The target is a cytosolic protein from an unclassified Geobacillus, or possibly one domain of it: MEEQLLQFLADEPKWVVRALKLEVEKLERIHHRSDTETWAKIEELVHENSMRYFSFEDGKMFIEVASRLLKDVE

The starting binder was a nanobody of 118 residues: QVQLQESGGGLVQAGGSLRLSCAASGTFYIFNVMGWYRQAPGKERELVAGITSAGITYYADSVKSRFTISRDNAKNTVYLQMNSLKPEDTAVYYCAAYLVGNGIKKYWGQGTQVTVSS

The predicted pose of the binder on its target:
């Protein structure tokens, strides 16, 4: 997970990386509030797009890794 | 799987306007970044404009004040309004979408040609 995310971010424009940080922060707030209704919509979207299964519990790991990698992005 | 379909390209005289559309298939996207890239012959693909899910926008300096990006979530569509077109705007324009979920996934449209004649 971490290596693939690093490789993805390495070639993206600076503004895109900043924009993705904002989207991850939005996802973190939904997870932190335990907003399971919104999370169920996110799970459906992830499944439709052939991404790995994204349970509420698995979401914590993605958010922790992504937030760490993006922490120094302005 | 998300598919992106661009439309609205074509041939236009300098000083003219075009509006590009990019329709995304699938359900509404709560956590995505969408944008327009362009690639002229012999040049690298460049980000021209971008928009977040919250509506925060970006423009390359070369197009600032002339181009406007917007989105219509009800139609799953992003637009690029291009005014005061110049020959140097001639390129293939690509819609891109970034889906944030279990990872980040990037999707490209097929591209639409914009040709600006003097």
């Amino acid at each position: 997970m971490e290596e693939q995310l690093l490789q993805f971010l390495a070639d993206e424009p600076k503004w895109v990386v900043r924009a993705l940080k904002l989207e991850v922060e939005k996802l973190e707030r939904i997870h932190h509030r335990s907003d399971t209704e919104t999370w169920a919509k996110i799970e459906e979207l992830v499944h439709e797009n052939s991404m790995r299964y994204f349970s509420f519990e698995d979401g914590k790991m993605f958010i922790e890794v992504a937030s760490r990698l993006l922490k120094d992005v302005e | 799987q998300v598919q992106l379909q661009e439309s609205g390209g074509g041939l236009v005289q300098a000083g003219g306007s075009l509006r590009l559309s990019c329709a995304a298939s699938g359900t509404f996207y709560i956590f995505n970044v969408m944008g327009w890239y362009r690639q002229a012959p012999g040049k690298e693909r460049e980000l021209v404009a971008g928009i977040t899910s919250a509506g925060i926008t970006y423009y390359a300096d070369s197009v600032k004040s002339r181009f406007t990006i917007s989105r219509d979530n009800a139609k799953n569509t992003v637009y690029l309004q291009m005014n005061s077109l110049k020959p140097e705007d001639t390129a293939v324009y690509y819609c891109a979408a970034y889906l944030v979920g279990n990872g980040i996934k990037k999707y490209w449209g097929q591209g639409t040609q914009v040709t600006v004649s003097s």

Both chains are numbered sequentially, without an antibody numbering scheme. The site was largely helical. The nanobody's CDR1 lay against target I42 and L45, and CDR2 against target W15, A19, E23 and K26. CDR3 reached from the target's nonpolar L5, F8 and L20 to its loop around Y53.

All structures and effects on binding described here were computed, and none has been tested by experiment. Each trial swapped binder residues in the parent, the best design up to that point.

The first trial combined F28→L, N102→P and K105→S, and was predicted to strengthen binding. Proline gave up a hydrogen bond to the backbone of target Y53 but nestled against target V46, R52 and F54. Serine lost lysine's bond to the target N49 backbone, and position 28 made little contact before or after. No single swap could be credited, and all three entered the parent.

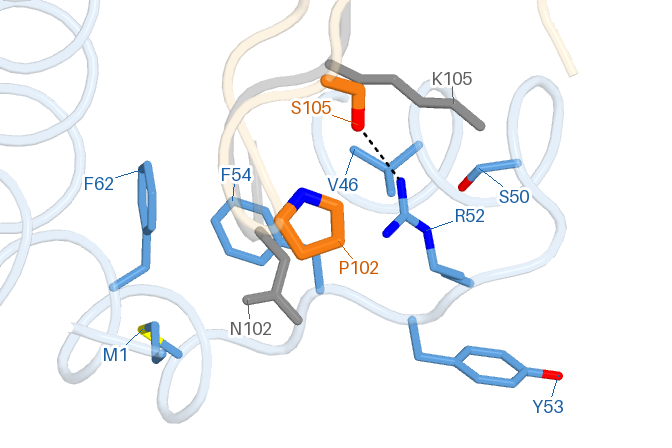
N102→P and K105→S near target V46, R52 and F54, with old side chains gray, new ones orange and target residues blue. In every panel, a dashed line is a polar contact in that particular model; a bond that most other predictions lack is treated as absent in the text.

G101→L was computed to be unfavorable. Leucine reached target L27, V46 and F54, so the added contacts did not explain the result. The loop may need glycine's small size or backbone freedom.

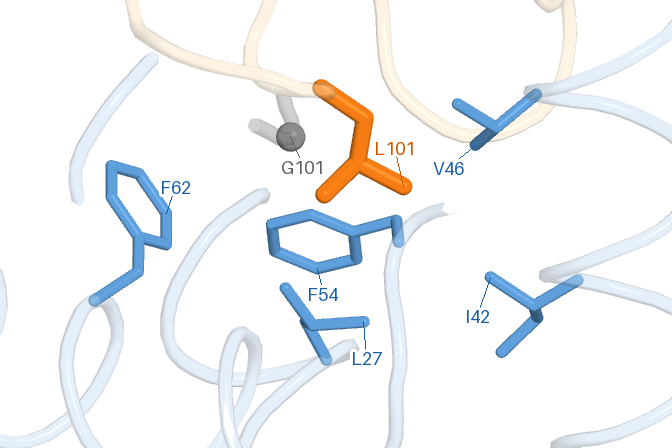
G101→L beside target L27, V46 and F54.

Together, F31→E, I56→F and G101→V were predicted to weaken binding. Glutamate traded phenylalanine's nonpolar contacts for a salt bridge to target K26, but sat near the like charge of target E23. Position 56 stayed peripheral, while valine met target V46 and again displaced the glycine. Charge repulsion or loop strain could have contributed.

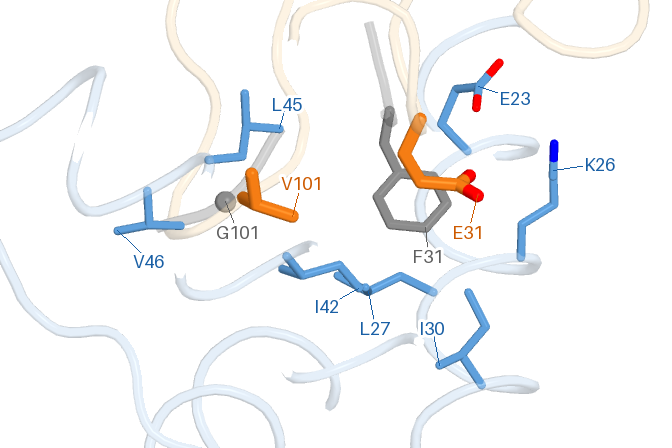
F31→E and G101→V with target E23, K26 and V46.

F31→R alone left predicted binding about the same, and the parent was retained. Phenylalanine had rested against target K26, L27, I30 and I42, whereas arginine kept only I42. The ring apparently mattered less than its contacts suggested.

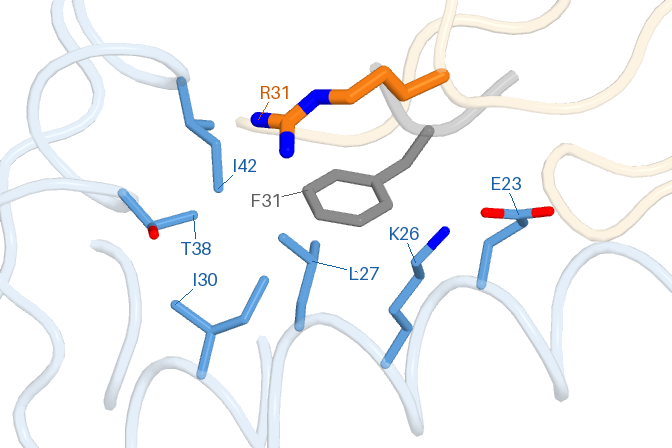
F31→R among target K26, L27, I30 and I42.

The next trial, Y29→R with L99→I and P102→S, was computed to be unfavorable. Arginine lost tyrosine's hold on target L45, V46 and N49. Serine kept only target F54 of proline's partners, and isoleucine just grazed target N49. Reduced packing at 29 and 102 was a plausible cause.

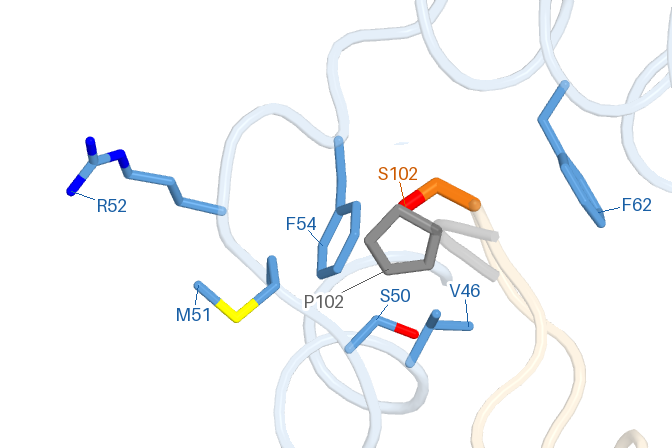
P102→S near target V46, R52 and F54.

A large weakening was predicted for T52→Y, I56→M and K106→F. The two CDR2 swaps added contacts, both reaching target L22, and tyrosine hydrogen-bonded to target E23. However, phenylalanine lost lysine's salt bridge to target E12 and its contact with target F8, and binder F31 lost most of its packing. The missing charge pair may have been costly, or the bulkier CDR2 may have disturbed the fit.

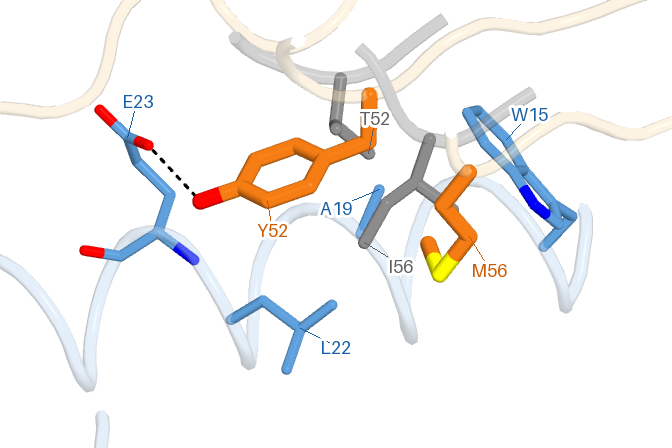
T52→Y and I56→M against target W15, A19, L22 and E23.

T57→I, Y98→W and K106→H were jointly predicted to weaken binding. Position 57 still only brushed target W15, and tryptophan preserved most of tyrosine's contacts, including a hydrogen bond to target E12. Histidine touched target F8 but, being shorter than lysine and mostly neutral, made no salt bridge. This again hinted that the charge pair with E12 mattered.

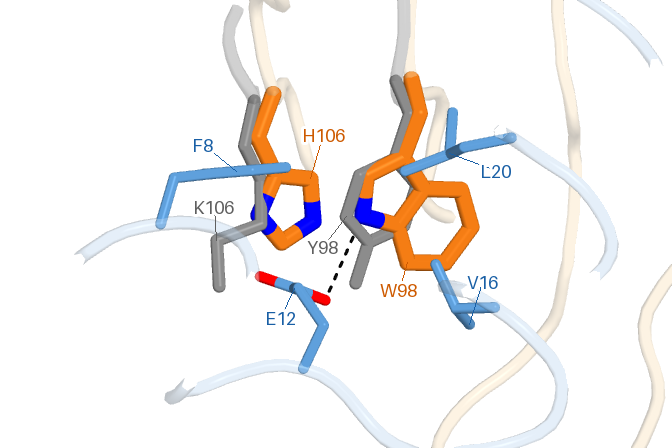
Y98→W and K106→H beside target F8, E12, V16 and L20.

With G26→V, T27→L and A54→M, computed binding scarcely moved. Valine settled against target N49 and methionine against target L22 and K26, while position 27 kept target L45 but lost a backbone hydrogen bond to N49. Gains and losses may have cancelled, and the swaps were not kept.

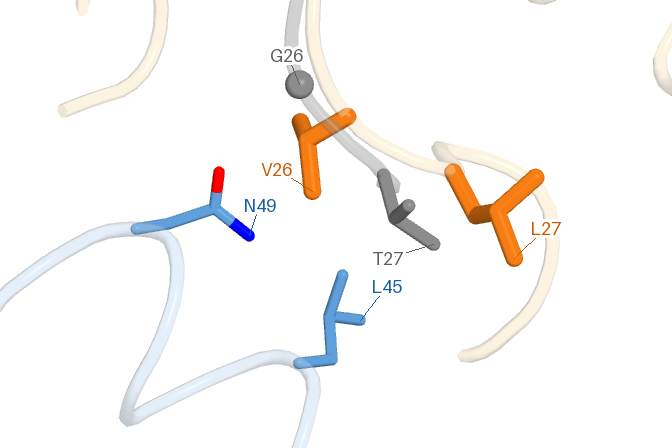
G26→V and T27→L near target L45 and N49, with the old binder superimposed on the new pose.

The combination of G26→R, V33→G and Y98→G was computed to be strongly unfavorable. The complex could not be modeled with confidence, so its new contacts were unknown. In the parent, binder V33 and Y98 together covered target F8, W15, V16, A19 and L20. Glycines would probably leave that nonpolar surface bare.

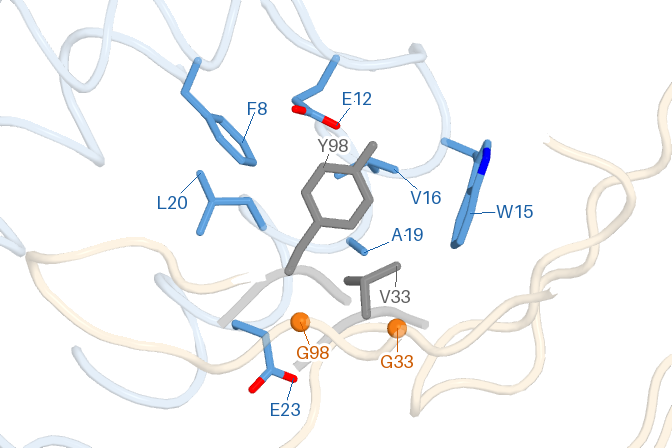
V33→G and Y98→G with target F8, W15, V16, A19 and L20.

F31→N, A54→D and P102→N were predicted to strengthen binding. Aspartate formed a salt bridge with target K26, which alanine had only skimmed. The restored N102 hydrogen-bonded to target R52 and the backbone of target Y53, suggesting that proline had not been essential to the earlier gain. N31 made only light contacts, but binder I30 now met target I42. The group was carried forward, its individual contributions unresolved.

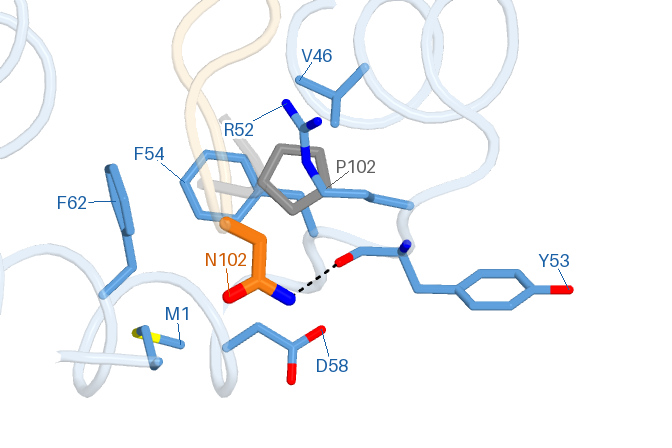
P102→N beside target R52, Y53 and F54.

I104→F made little difference to predicted binding. The ring kept isoleucine's contacts with target L5, F8 and L20 and added L9, V24 and F62, while binder Y98 lost target L20. This hydrophobic patch seemed to accept more bulk without rewarding it, and isoleucine stayed.

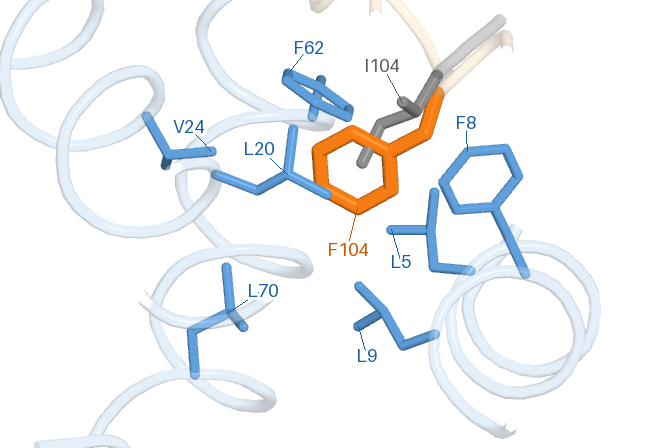
I104→F among target L5, F8, L9, L20, V24 and F62.

The trial of L99→Y, V100→M and N102→R was computed to be unfavorable. Tyrosine made only slight contact, and methionine kept target F62 while exchanging target L27 for E23 and V24. Arginine gained a salt bridge to target D58 but lost asparagine's bonds to target R52 and Y53. Binder G101 and S105 also lost their bonds to R52, so one charge pair may have been poor compensation for a network.

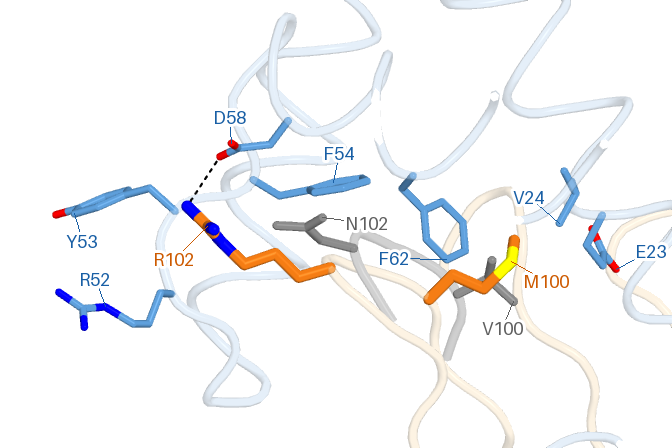
V100→M and N102→R near target R52, Y53, D58 and F62.

N31→G, L99→I and I104→N were predicted to weaken binding greatly. Glycine shed most of the light contacts at 31, and I99 lay against target L45 and N49. N104 scarcely reached target L5, F8 and L20. A polar amide facing this patch was the likeliest liability, since the nonpolar isoleucine and phenylalanine had both suited it.

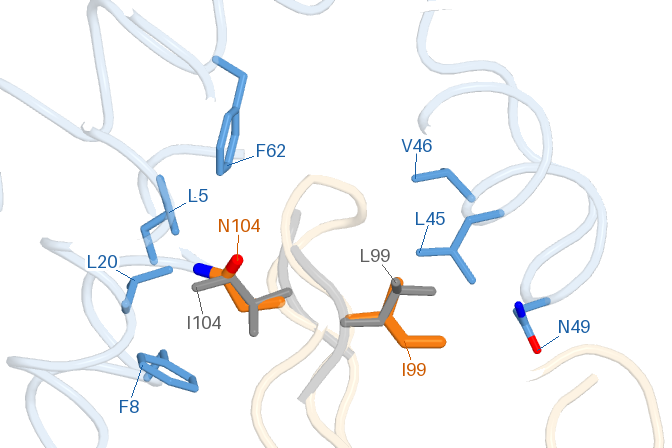
L99→I and I104→N with target L5, F8, L20, L45 and N49.

On its own, L99→I was computed to be favorable, and it joined the parent. Where leucine had loosely touched several residues, isoleucine sat firmly against target N49 and S50. Binder V2 and T27 also gained backbone hydrogen bonds with N49, so the branched side chain may have helped seat its neighbors. The two earlier setbacks containing this swap probably came from the accompanying changes.

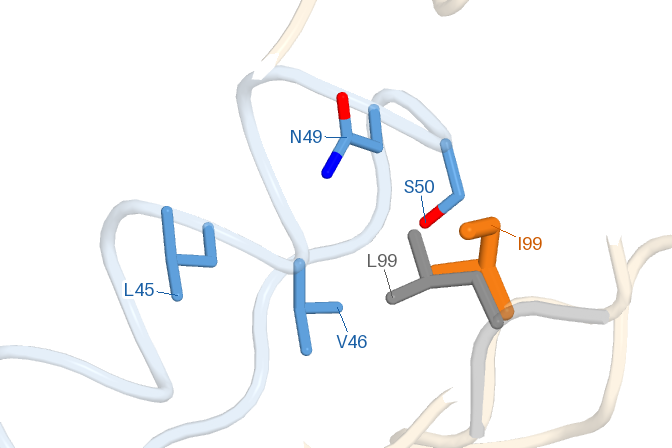
L99→I near target L45, N49 and S50.

Predicted binding weakened sharply with Y29→F, S53→M and S105→Y. Phenylalanine lost contact with target L45. Methionine, lacking a hydroxyl, gave up serine's hydrogen bonds to target E23 and K26, and binder D54 now lay near the like charge of E23. Y105 met target S50 but lost the bond to target R52. These polar partners seemed better served by small serines.

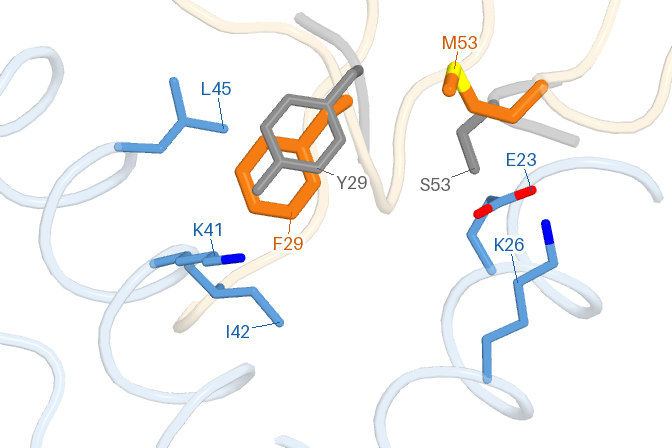
Y29→F and S53→M with target E23, K26 and L45.

I56→V was computed to be roughly neutral and was not adopted. Isoleucine had only grazed target W15 and L22, and valine still grazed W15, so there was probably little to lose at this edge.

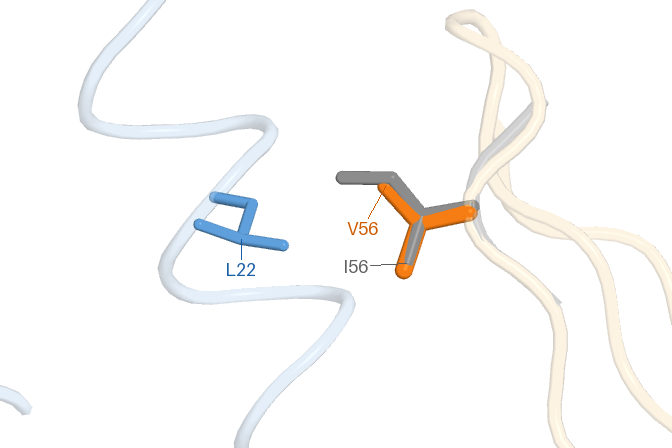
I56→V near target L22.

Y58→L, Y98→N and V100→Y were together computed to be highly unfavorable. Leucine maintained contact with target W15, and Y100 left target F62 for L20 and E23. N98 lost the hydrogen bond to target E12 and most of tyrosine's packing against target F8, V16 and L20. As with glycine earlier, removing this ring was a likely contributor.

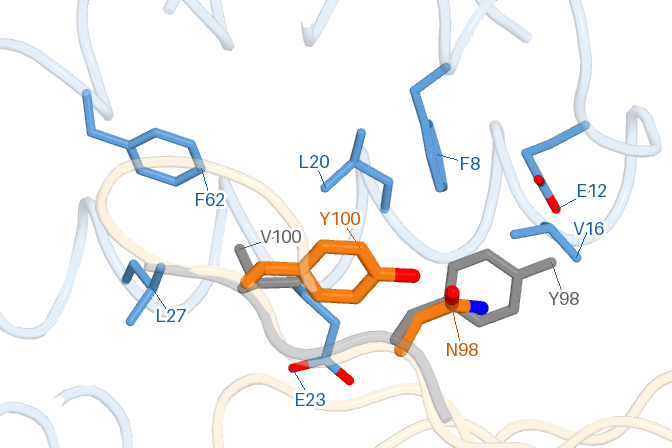
Y98→N and V100→Y among target F8, E12, V16, L20, E23 and F62.

I99→P was predicted to weaken binding severely. Proline lost isoleucine's contacts with target N49 and S50, and the bonds of binder V2 and T27 to N49 were disrupted. Its ring restricts the backbone and removes an amide hydrogen, which may have distorted CDR3.

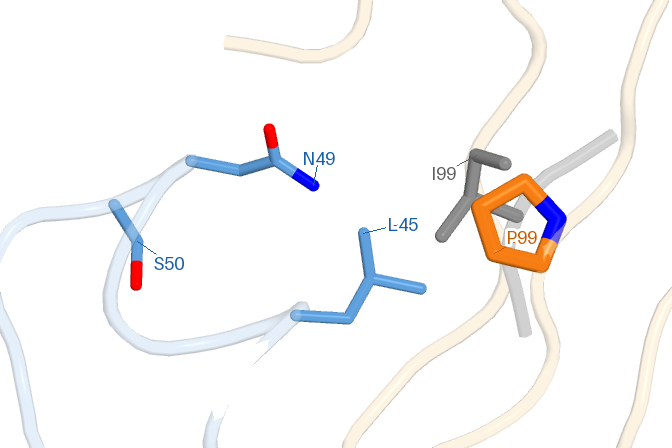
I99→P near target L45, N49 and S50.

The best design overall carried F28→L, F31→N, A54→D, L99→I and K105→S, with position 102 back at asparagine. Its interface was modeled with confidence, and it was predicted to bind far more strongly than the starting nanobody.

Its sequence was: QVQLQESGGGLVQAGGSLRLSCAASGTLYINNVMGWYRQAPGKERELVAGITSDGITYYADSVKSRFTISRDNAKNTVYLQMNSLKPEDTAVYYCAAYIVGNGISKYWGQGTQVTVSS

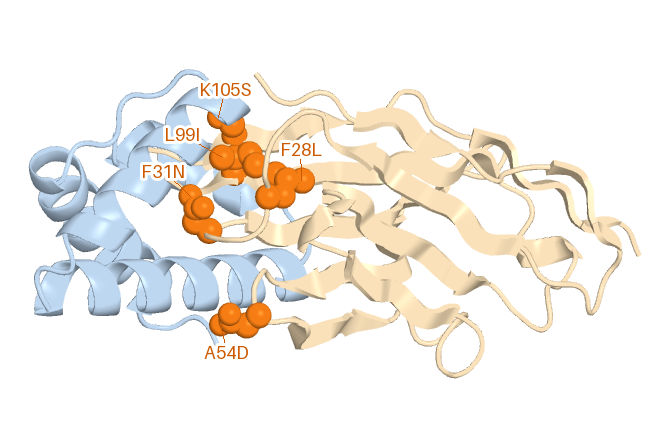
The final complex, with the target pale blue, the binder pale orange and side chains that differ from the start shown as orange spheres.

For this target, the predictions favor nonpolar cover over L5, F8, W15, V16, A19 and L20, supplied by binder V33, an aromatic Y98, and isoleucine or phenylalanine at 104. Around that patch they favor matched polar partners: binder K106 for target E12, S53 and D54 for the target's E23 and K26 region, and N102 and S105 for its R52–Y53 loop. Most of these preferences are inferred from grouped swaps. Single swaps support isoleucine at 99, against target N49 and S50, and glycine over leucine at 101, while positions 31 and 56 tolerated some change.

The predictions argue against proline at 99, added bulk at 101, small or polar replacements at 98 and 104, and giving up salt bridges or hydrogen bonds merely to enlarge a side chain.